Side-chain replacements in a minibinder against a DUF3828 protein

The target was a DUF3828 domain-containing protein from Rhodobacterales, and the sequence used may represent a single domain of it. Its binding site lay across beta strands and adjoining loops, where aromatic and aliphatic side chains mingled with acidic and basic ones.

Target sequence: MRIMAAYLGALLLATPATAQELMGEYFTSLRTEDMRNSSGQPLNDFCAIVQQDRANYHKFGLRHDTDQGDPFFTTPEMRARITGSCRIMPGSEYVVERVLSGKPNYIWVRVFGINGLPTELLISEGAG

Starting sequence of the 70-residue helical minibinder: SREEAERIAREILERAAAGALPSELDDLFLPYLEASGAPDAFPEEQLPPAVREQYRAFVRWYRRAKRRRQ

Co-folded model of the target and the binder:
Amino acid sequence: MRIMAAYLGALLLATPATAQELMGEYFTSLRTEDMRNSSGQPLNDFCAIVQQDRANYHKFGLRHDTDQGDPFFTTPEMRARITGSCRIMPGSEYVVERVLSGKPNYIWVRVFGINGLPTELLISEGAG
Amino acid sequence: SREEAERIAREILERAAAGALPSELDDLFLPYLEASGAPDAFPEEQLPPAVREQYRAFVRWYRRAKRRRQ
Repeated sequence: MRIMAAYLGALLLATPATAQELMGEYFTSLRTEDMRNSSGQPLNDFCAIVQQDRANYHKFGLRHDTDQGDPFFTTPEMRARITGSCRIMPGSEYVVERVLSGKPNYIWVRVFGINGLPTELLISEGAG
Repeated sequence: SREEAERIAREILERAAAGALPSELDDLFLPYLEASGAPDAFPEEQLPPAVREQYRAFVRWYRRAKRRRQ
């Protein structure tokens, strides 16, 4: 008498791979107001400064002449996705050094995501 | 050079079809545009739709950056 133990084999149904897609873009200046958190403490992480810029824009209304809005980072939950997701593009590495030294810099942010959720921000100099 | 631009264009198409990361594709777009001198010459219709939109955004930025450098 054979007892067939049905092991739940990991039969992964082949689904189409979901690639990161460009959700949108915005240009913004990283300035001294973005280099401190809401408690006034200095930020020493470039991606945290990028996140603070969106909080300043959307939550606190601190906007500079060249700052653009975005539809992605209007809530704290969506802004929290910025942390750890920033990637500096080749040729724009100097922006990180300038901003971390307290100097303002204009940047171009492209937001990539999966299923409408941001997964990576590609950061370049603002070119303008 | 035309030959260099064509080589890079083939690599872009291969990497895009293989699901390369957005940052990896950006690393190829720049040298392609520098080698070709013709942003509109790339066969965009051969790119996956999501990568096509990424290329178009990159070309817009590149044109702004080129004007600023000049």

All structures and effects described here came from computational prediction, and none was measured. Each step made replacements in the working design, the best binder up to that point, and they were carried forward only if they improved on it.

When Arg2 to Lys and Gln54 to Glu were introduced into the starting design, predicted binding declined. Arg2, in the first helix, had no stable contact with the target, whereas Gln54, in the third, lay against target Phe112. This made position 54 the likelier cause, but the variant could not be placed reliably and the replacements were not separated.

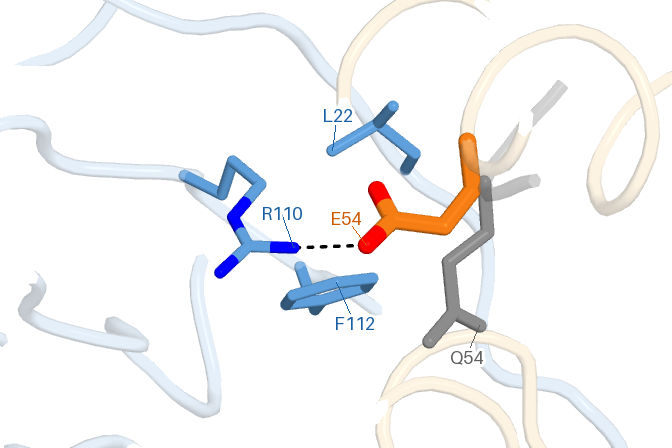
Gln54 to Glu, with the old side chain in gray, the new one in orange, and target Leu22, Arg110 and Phe112 in blue. The close-ups each come from a single predicted structure, whose polar contacts are dashed; the description keeps to bonds found in a majority of the models.

With Asp26 to Asn, in the second helix, modelled binding was severely impaired. The aspartate had rested on target Met89 and formed a salt bridge with target Arg110. Asparagine has nearly the same shape but no charge, so loss of that attraction probably explained why no dependable complex emerged.

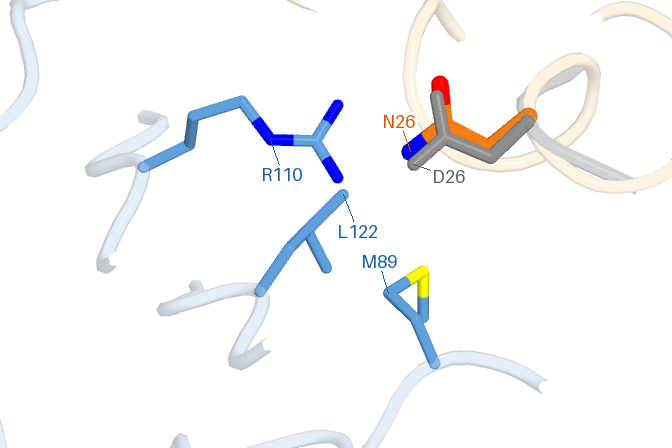
Asp26 to Asn, laid onto the earlier design's pose beside target Met89, Arg110 and Leu122.

For Glu53 to Arg, in the third helix, the computed verdict was better binding. The glutamate had only grazed target Leu22, while the arginine formed a salt bridge with target Glu21. Reversing the charge apparently suited this acidic neighbor, and Arg53 entered the working design.

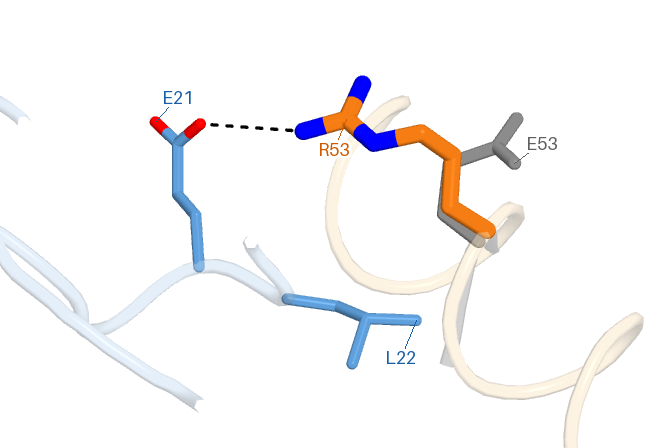
Glu53 to Arg, with target Glu21 and Leu22.

The Ala57 to Ile variant roughly matched the working design in predicted binding. Alanine, in the third helix, had scarcely reached target Leu22, Glu25 and Trp108, and the larger isoleucine packed against these and target Arg110. The contacts did not explain why fuller packing brought no gain, and Ala57 stayed.

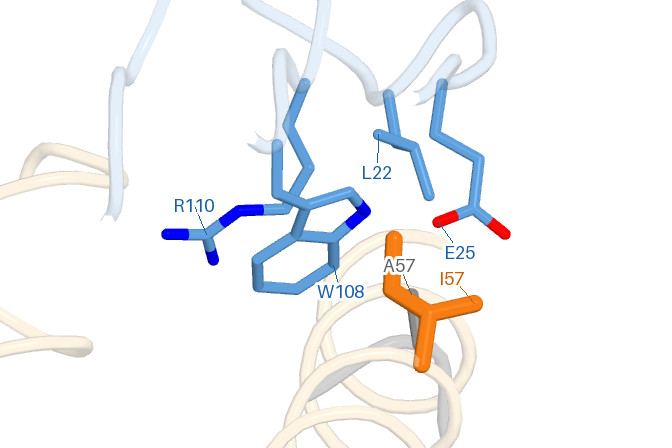
Ala57 to Ile, with target Leu22, Glu25, Trp108 and Arg110.

Under Ala50 to Arg, the predicted affinity hardly moved. Either side chain at this third-helix position lay against target Glu21, and the arginine formed no salt bridge despite its opposite charge. Ala50 was retained.

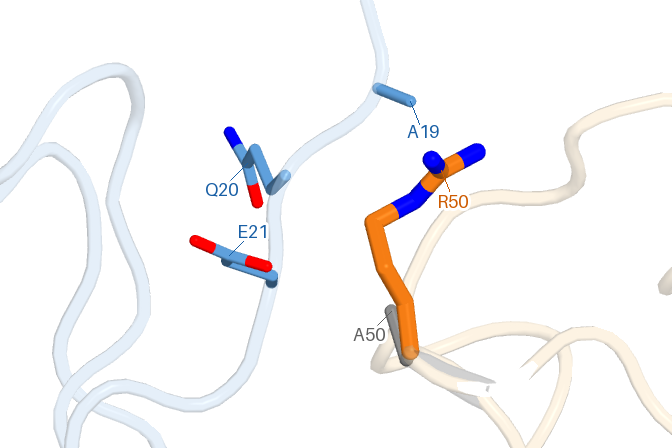
Ala50 to Arg, with target Ala19, Gln20 and Glu21.

For the variant combining Ala65 to Arg and Arg68 to Ile, binding was expected to be stronger. Near the end of the third helix, Ala65 had only brushed target Ala127. Arg65 packed against it and took over the salt bridge to target Glu125 from position 68, where isoleucine kept a nonpolar contact with Ala127. Farther away, binder Ser23 gained hydrogen bonding to target Gln20. Neither replacement could be credited alone, and both were carried forward.

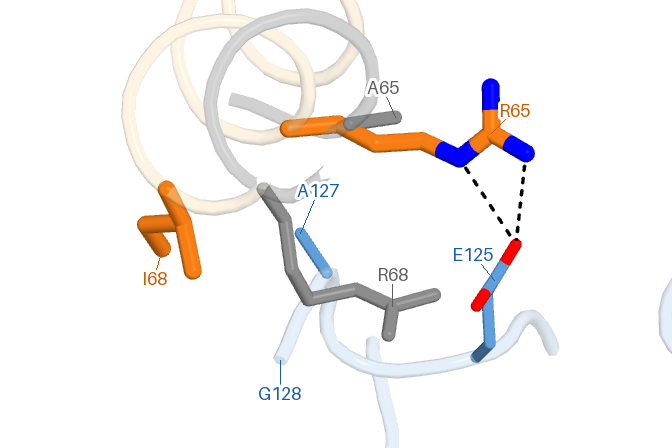
Ala65 to Arg and Arg68 to Ile, with target Glu125, Ala127 and Gly128.

When Pro22 to Asn was introduced at the start of the second helix, predicted binding declined. Proline had packed against target Gln20 and Phe112, and asparagine kept the Phe112 contact while hydrogen bonding to the Gln20 backbone. Contacts elsewhere were both gained and lost, leaving no clear cause, and the replacement was set aside.

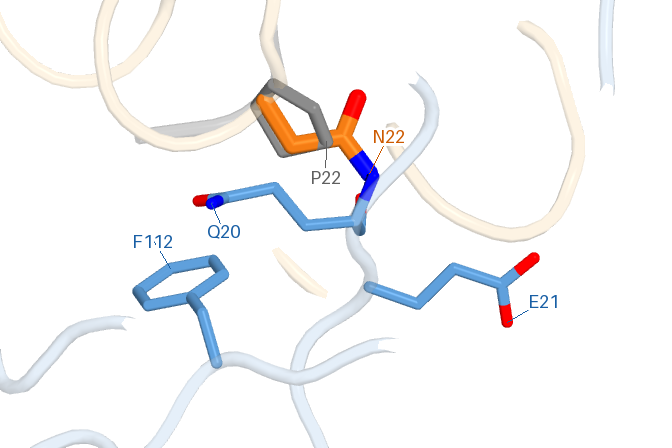
Pro22 to Asn, with target Gln20, Glu21 and Phe112.

With Arg53 to Met and Arg60 to Lys, modelled binding was impaired. These third-helix arginines had formed salt bridges with target Glu21 and Glu25, respectively. Uncharged methionine only skimmed target Leu22, and lysine, though still positive, held no lasting contact. Either lost bridge could have contributed.

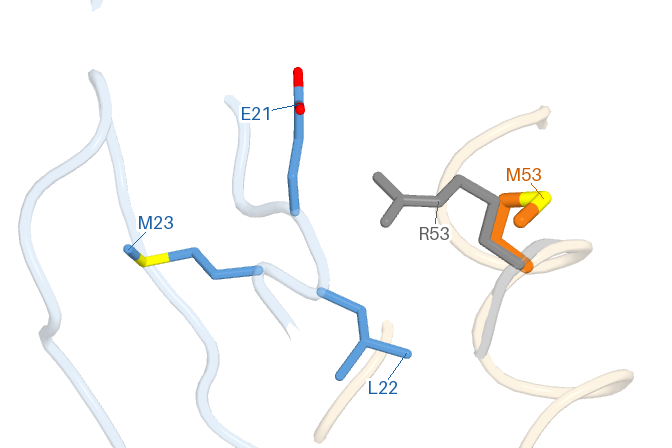
Arg53 to Met, with target Glu21, Leu22 and Met23.

For Gln54 to Phe, the computed verdict was much weaker binding. In the working design, the glutamine lay on target Phe112 and hydrogen bonded to target Arg110. The variant had no trustworthy binding arrangement, perhaps because the ring was too bulky and could not replace the amide's hydrogen bond.

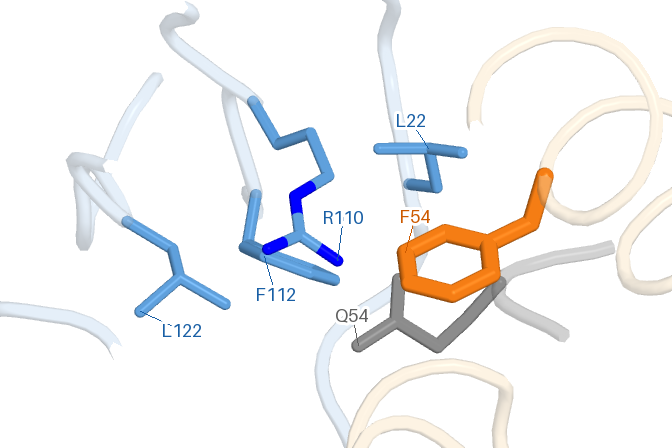
Gln54 to Phe, with target Leu22, Arg110, Phe112 and Leu122.

The Arg65 to Gln variant fell far short of the working design in predicted binding. Glutamine still touched target Ala127 but lost the salt bridge to target Glu125, and binder Trp61 also lost packing in that region. This single replacement suggested that the positive charge at position 65 mattered greatly.

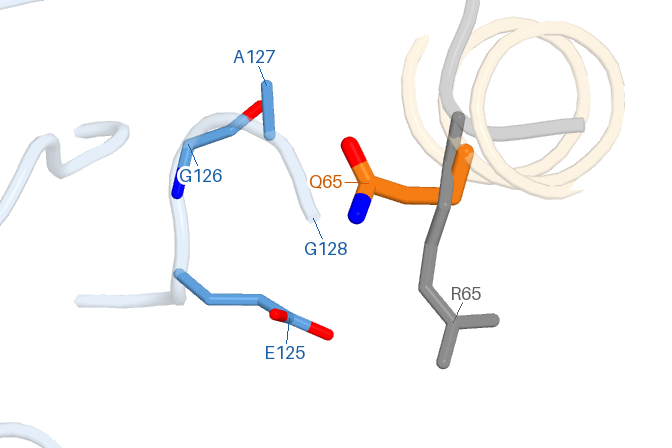
Arg65 to Gln, with target Glu125, Gly126, Ala127 and Gly128.

Under Arg2 to Lys and Asp26 to Glu, the predicted affinity moved downward. Position 2 remained without a stable contact, and Glu26 preserved the salt bridge to target Arg110 and the packing against target Leu122. However, binder Gln54 lost its hydrogen bond to Arg110, and binder Arg53 its bridge to target Glu21. The longer acid may have shifted the fit, although it was not tested alone.

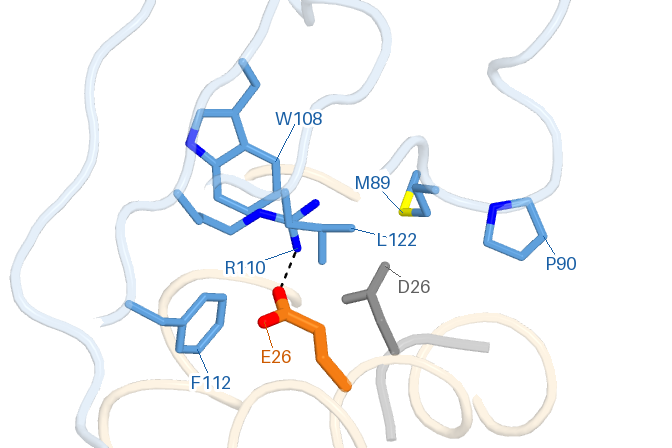
Asp26 to Glu, with target residues including Met89, Arg110 and Leu122.

For the variant with Asp26 to Ile and Ile68 to Met, binding was expected to be far weaker. No reliable complex was obtained. Isoleucine could not pair with target Arg110 as aspartate had, which seemed a likelier cause than exchanging nonpolar side chains beside target Ala127, though both may have contributed.

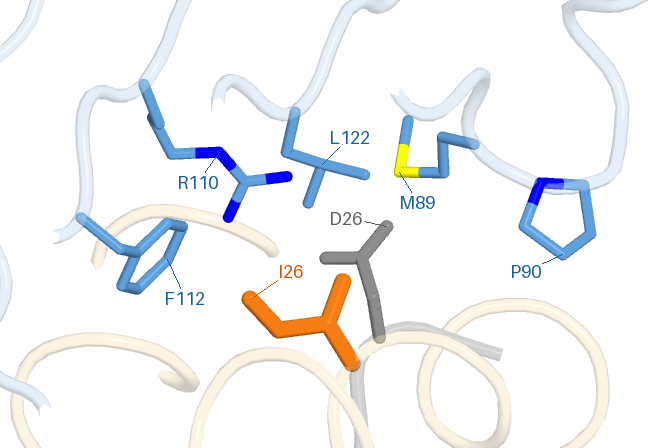
Asp26 to Ile, with target Met89, Pro90, Arg110, Phe112 and Leu122.

When Gln54 to Met and Trp61 to Ile were introduced, predicted binding declined sharply, and the binder's placement became uncertain. Trp61, in the third helix, had spread over target Phe27, Met89 and Trp108 and hydrogen bonded to the backbone of target Glu125. Isoleucine offered neither that breadth nor a side-chain donor, while methionine lacked the amide that had engaged target Arg110. Their effects could not be separated.

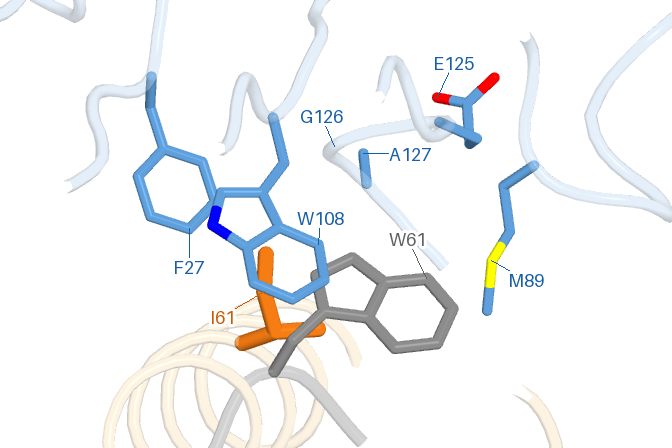
Trp61 to Ile, with target residues including Phe27, Met89, Trp108 and Glu125.

With Asp26 to Met, modelled binding was greatly impaired. Methionine packed against target Phe112 and Leu122, but the salt bridge to target Arg110 disappeared, as did the one between binder Arg60 and target Glu25. Nonpolar contact appeared to be a poor substitute for the negative charge, consistent with the asparagine and isoleucine variants.

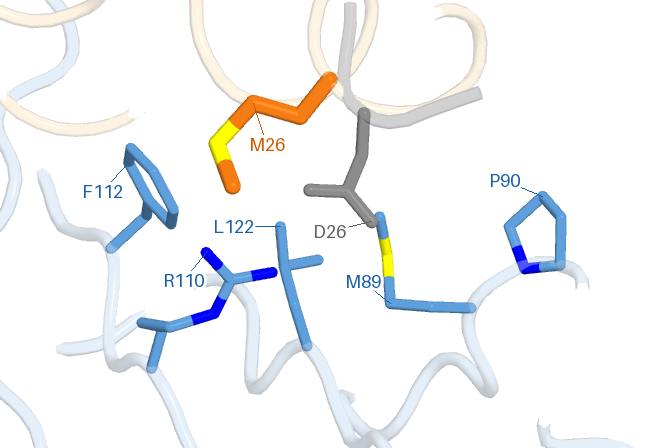
Asp26 to Met, with target Met89, Pro90, Arg110, Phe112 and Leu122.

For Ser23 to Tyr together with Arg65 to Asn, the computed verdict was much poorer binding, with no well-defined complex. The small serine, in the second helix, had hydrogen bonded to target Gln20, Arg87 and Glu120 through its side chain or backbone. Tyrosine may have crowded this network, but removing the arginine that paired with target Glu125 could also have accounted for the decline.

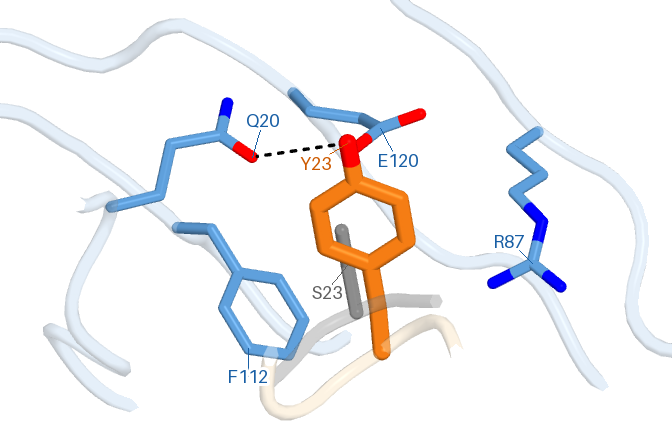
Ser23 to Tyr, with target Gln20, Arg87, Phe112 and Glu120.

The variant with Phe58 to Tyr and Arg69 to Pro ranked far below the working design in predicted binding and could not be positioned with confidence. Phe58 had nestled against target Met89, Trp108 and Arg110, and Arg69 had formed a salt bridge with target Glu125. The added hydroxyl may have been hard to bury, while proline removed a charge and may have distorted the end of the third helix.

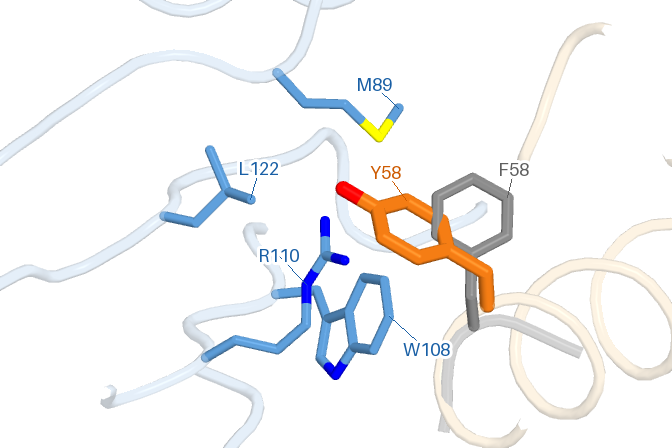
Phe58 to Tyr, laid onto the earlier design's pose beside target Met89, Trp108, Arg110 and Leu122.

Under Gln54 to Glu and Ile68 to Arg, the predicted affinity fell. Glu54 stayed against target Phe112 but lost the hydrogen bond to target Arg110, despite its complementary charge. Arg68 touched target Ala127 and Gly128 without recovering its original salt bridge, and contacts with target Gln20 were lost elsewhere. The result echoed the first step, but again did not isolate Glu54.

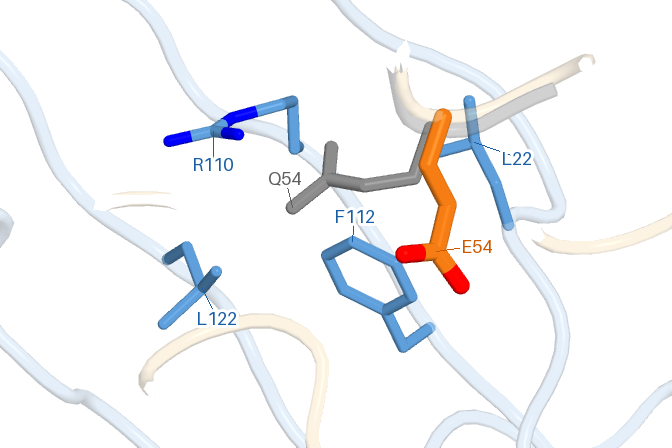
Gln54 to Glu, with target Leu22, Arg110, Phe112 and Leu122.

For the variant combining Pro22 to Asn and Ala57 to Ile, binding was expected to be stronger, and both replacements were kept. Asn22 hydrogen bonded with target Gln20 where proline had only packed, and Ile57 settled against target Leu22 and Trp108, which alanine had hardly reached. Binder Asp27 gained a salt bridge to target Arg87, although binder Arg53 and Gln54 lost their bonds to target Glu21 and Arg110. Asn22 alone had been unfavorable and Ile57 neutral in an earlier design, so the benefit seemed to depend on context.

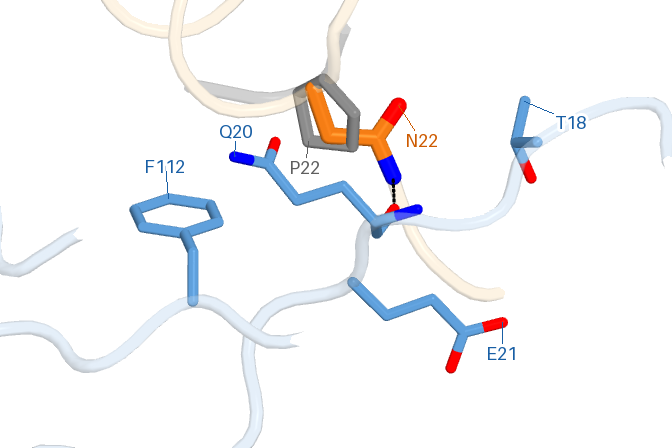
Pro22 to Asn, with target Thr18, Gln20, Glu21 and Phe112.

This variant, carrying Asn22, Arg53, Ile57, Arg65 and Ile68, was the best of the series. It was predicted to bind far better than the starting design, with a confidently modelled interface.

Final sequence: SREEAERIAREILERAAAGALNSELDDLFLPYLEASGAPDAFPEEQLPPAVRRQYRIFVRWYRRRKRIRQ

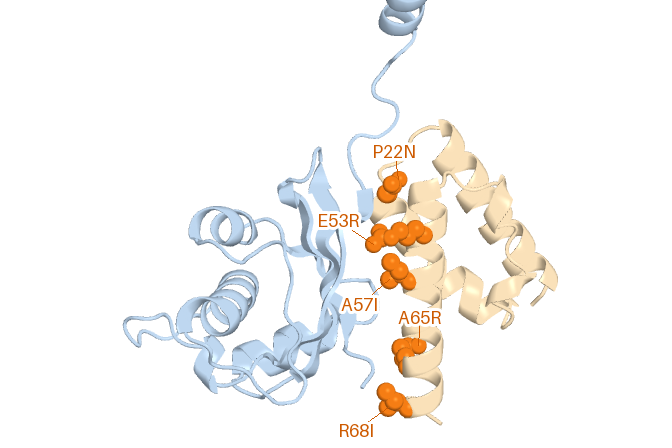
The whole final complex, with the target in pale blue, the binder in pale orange, and side chains that differ from the start as orange spheres.

Overall, the predictions favored a binder that covered the target's nonpolar side chains and matched the charges around them. Aromatic Phe58 and Trp61 lay over target Met89 and Trp108, supported by aliphatic Ile57, while Ile68 rested on the target's terminal loop. The clearest preferences were for a short acid at binder position 26, facing target Arg110, and an arginine at 65, facing target Glu125. Arginine was also favored at 53, and those at 60 and 69 paired with target glutamates. Near target Gln20 and Phe112, the preferred binder residues were polar: Ser23, Gln54 and, when accompanied by Ile57, Asn22.

The predictions argued against neutralizing binder position 26 or 65 and against placing a bulky ring at 54. Less directly, because the evidence came from paired replacements, they also disfavored glutamate at 26 or 54, tyrosine at 23 or 58, a smaller side chain at 61, and giving up the arginines at 53, 60 and 69.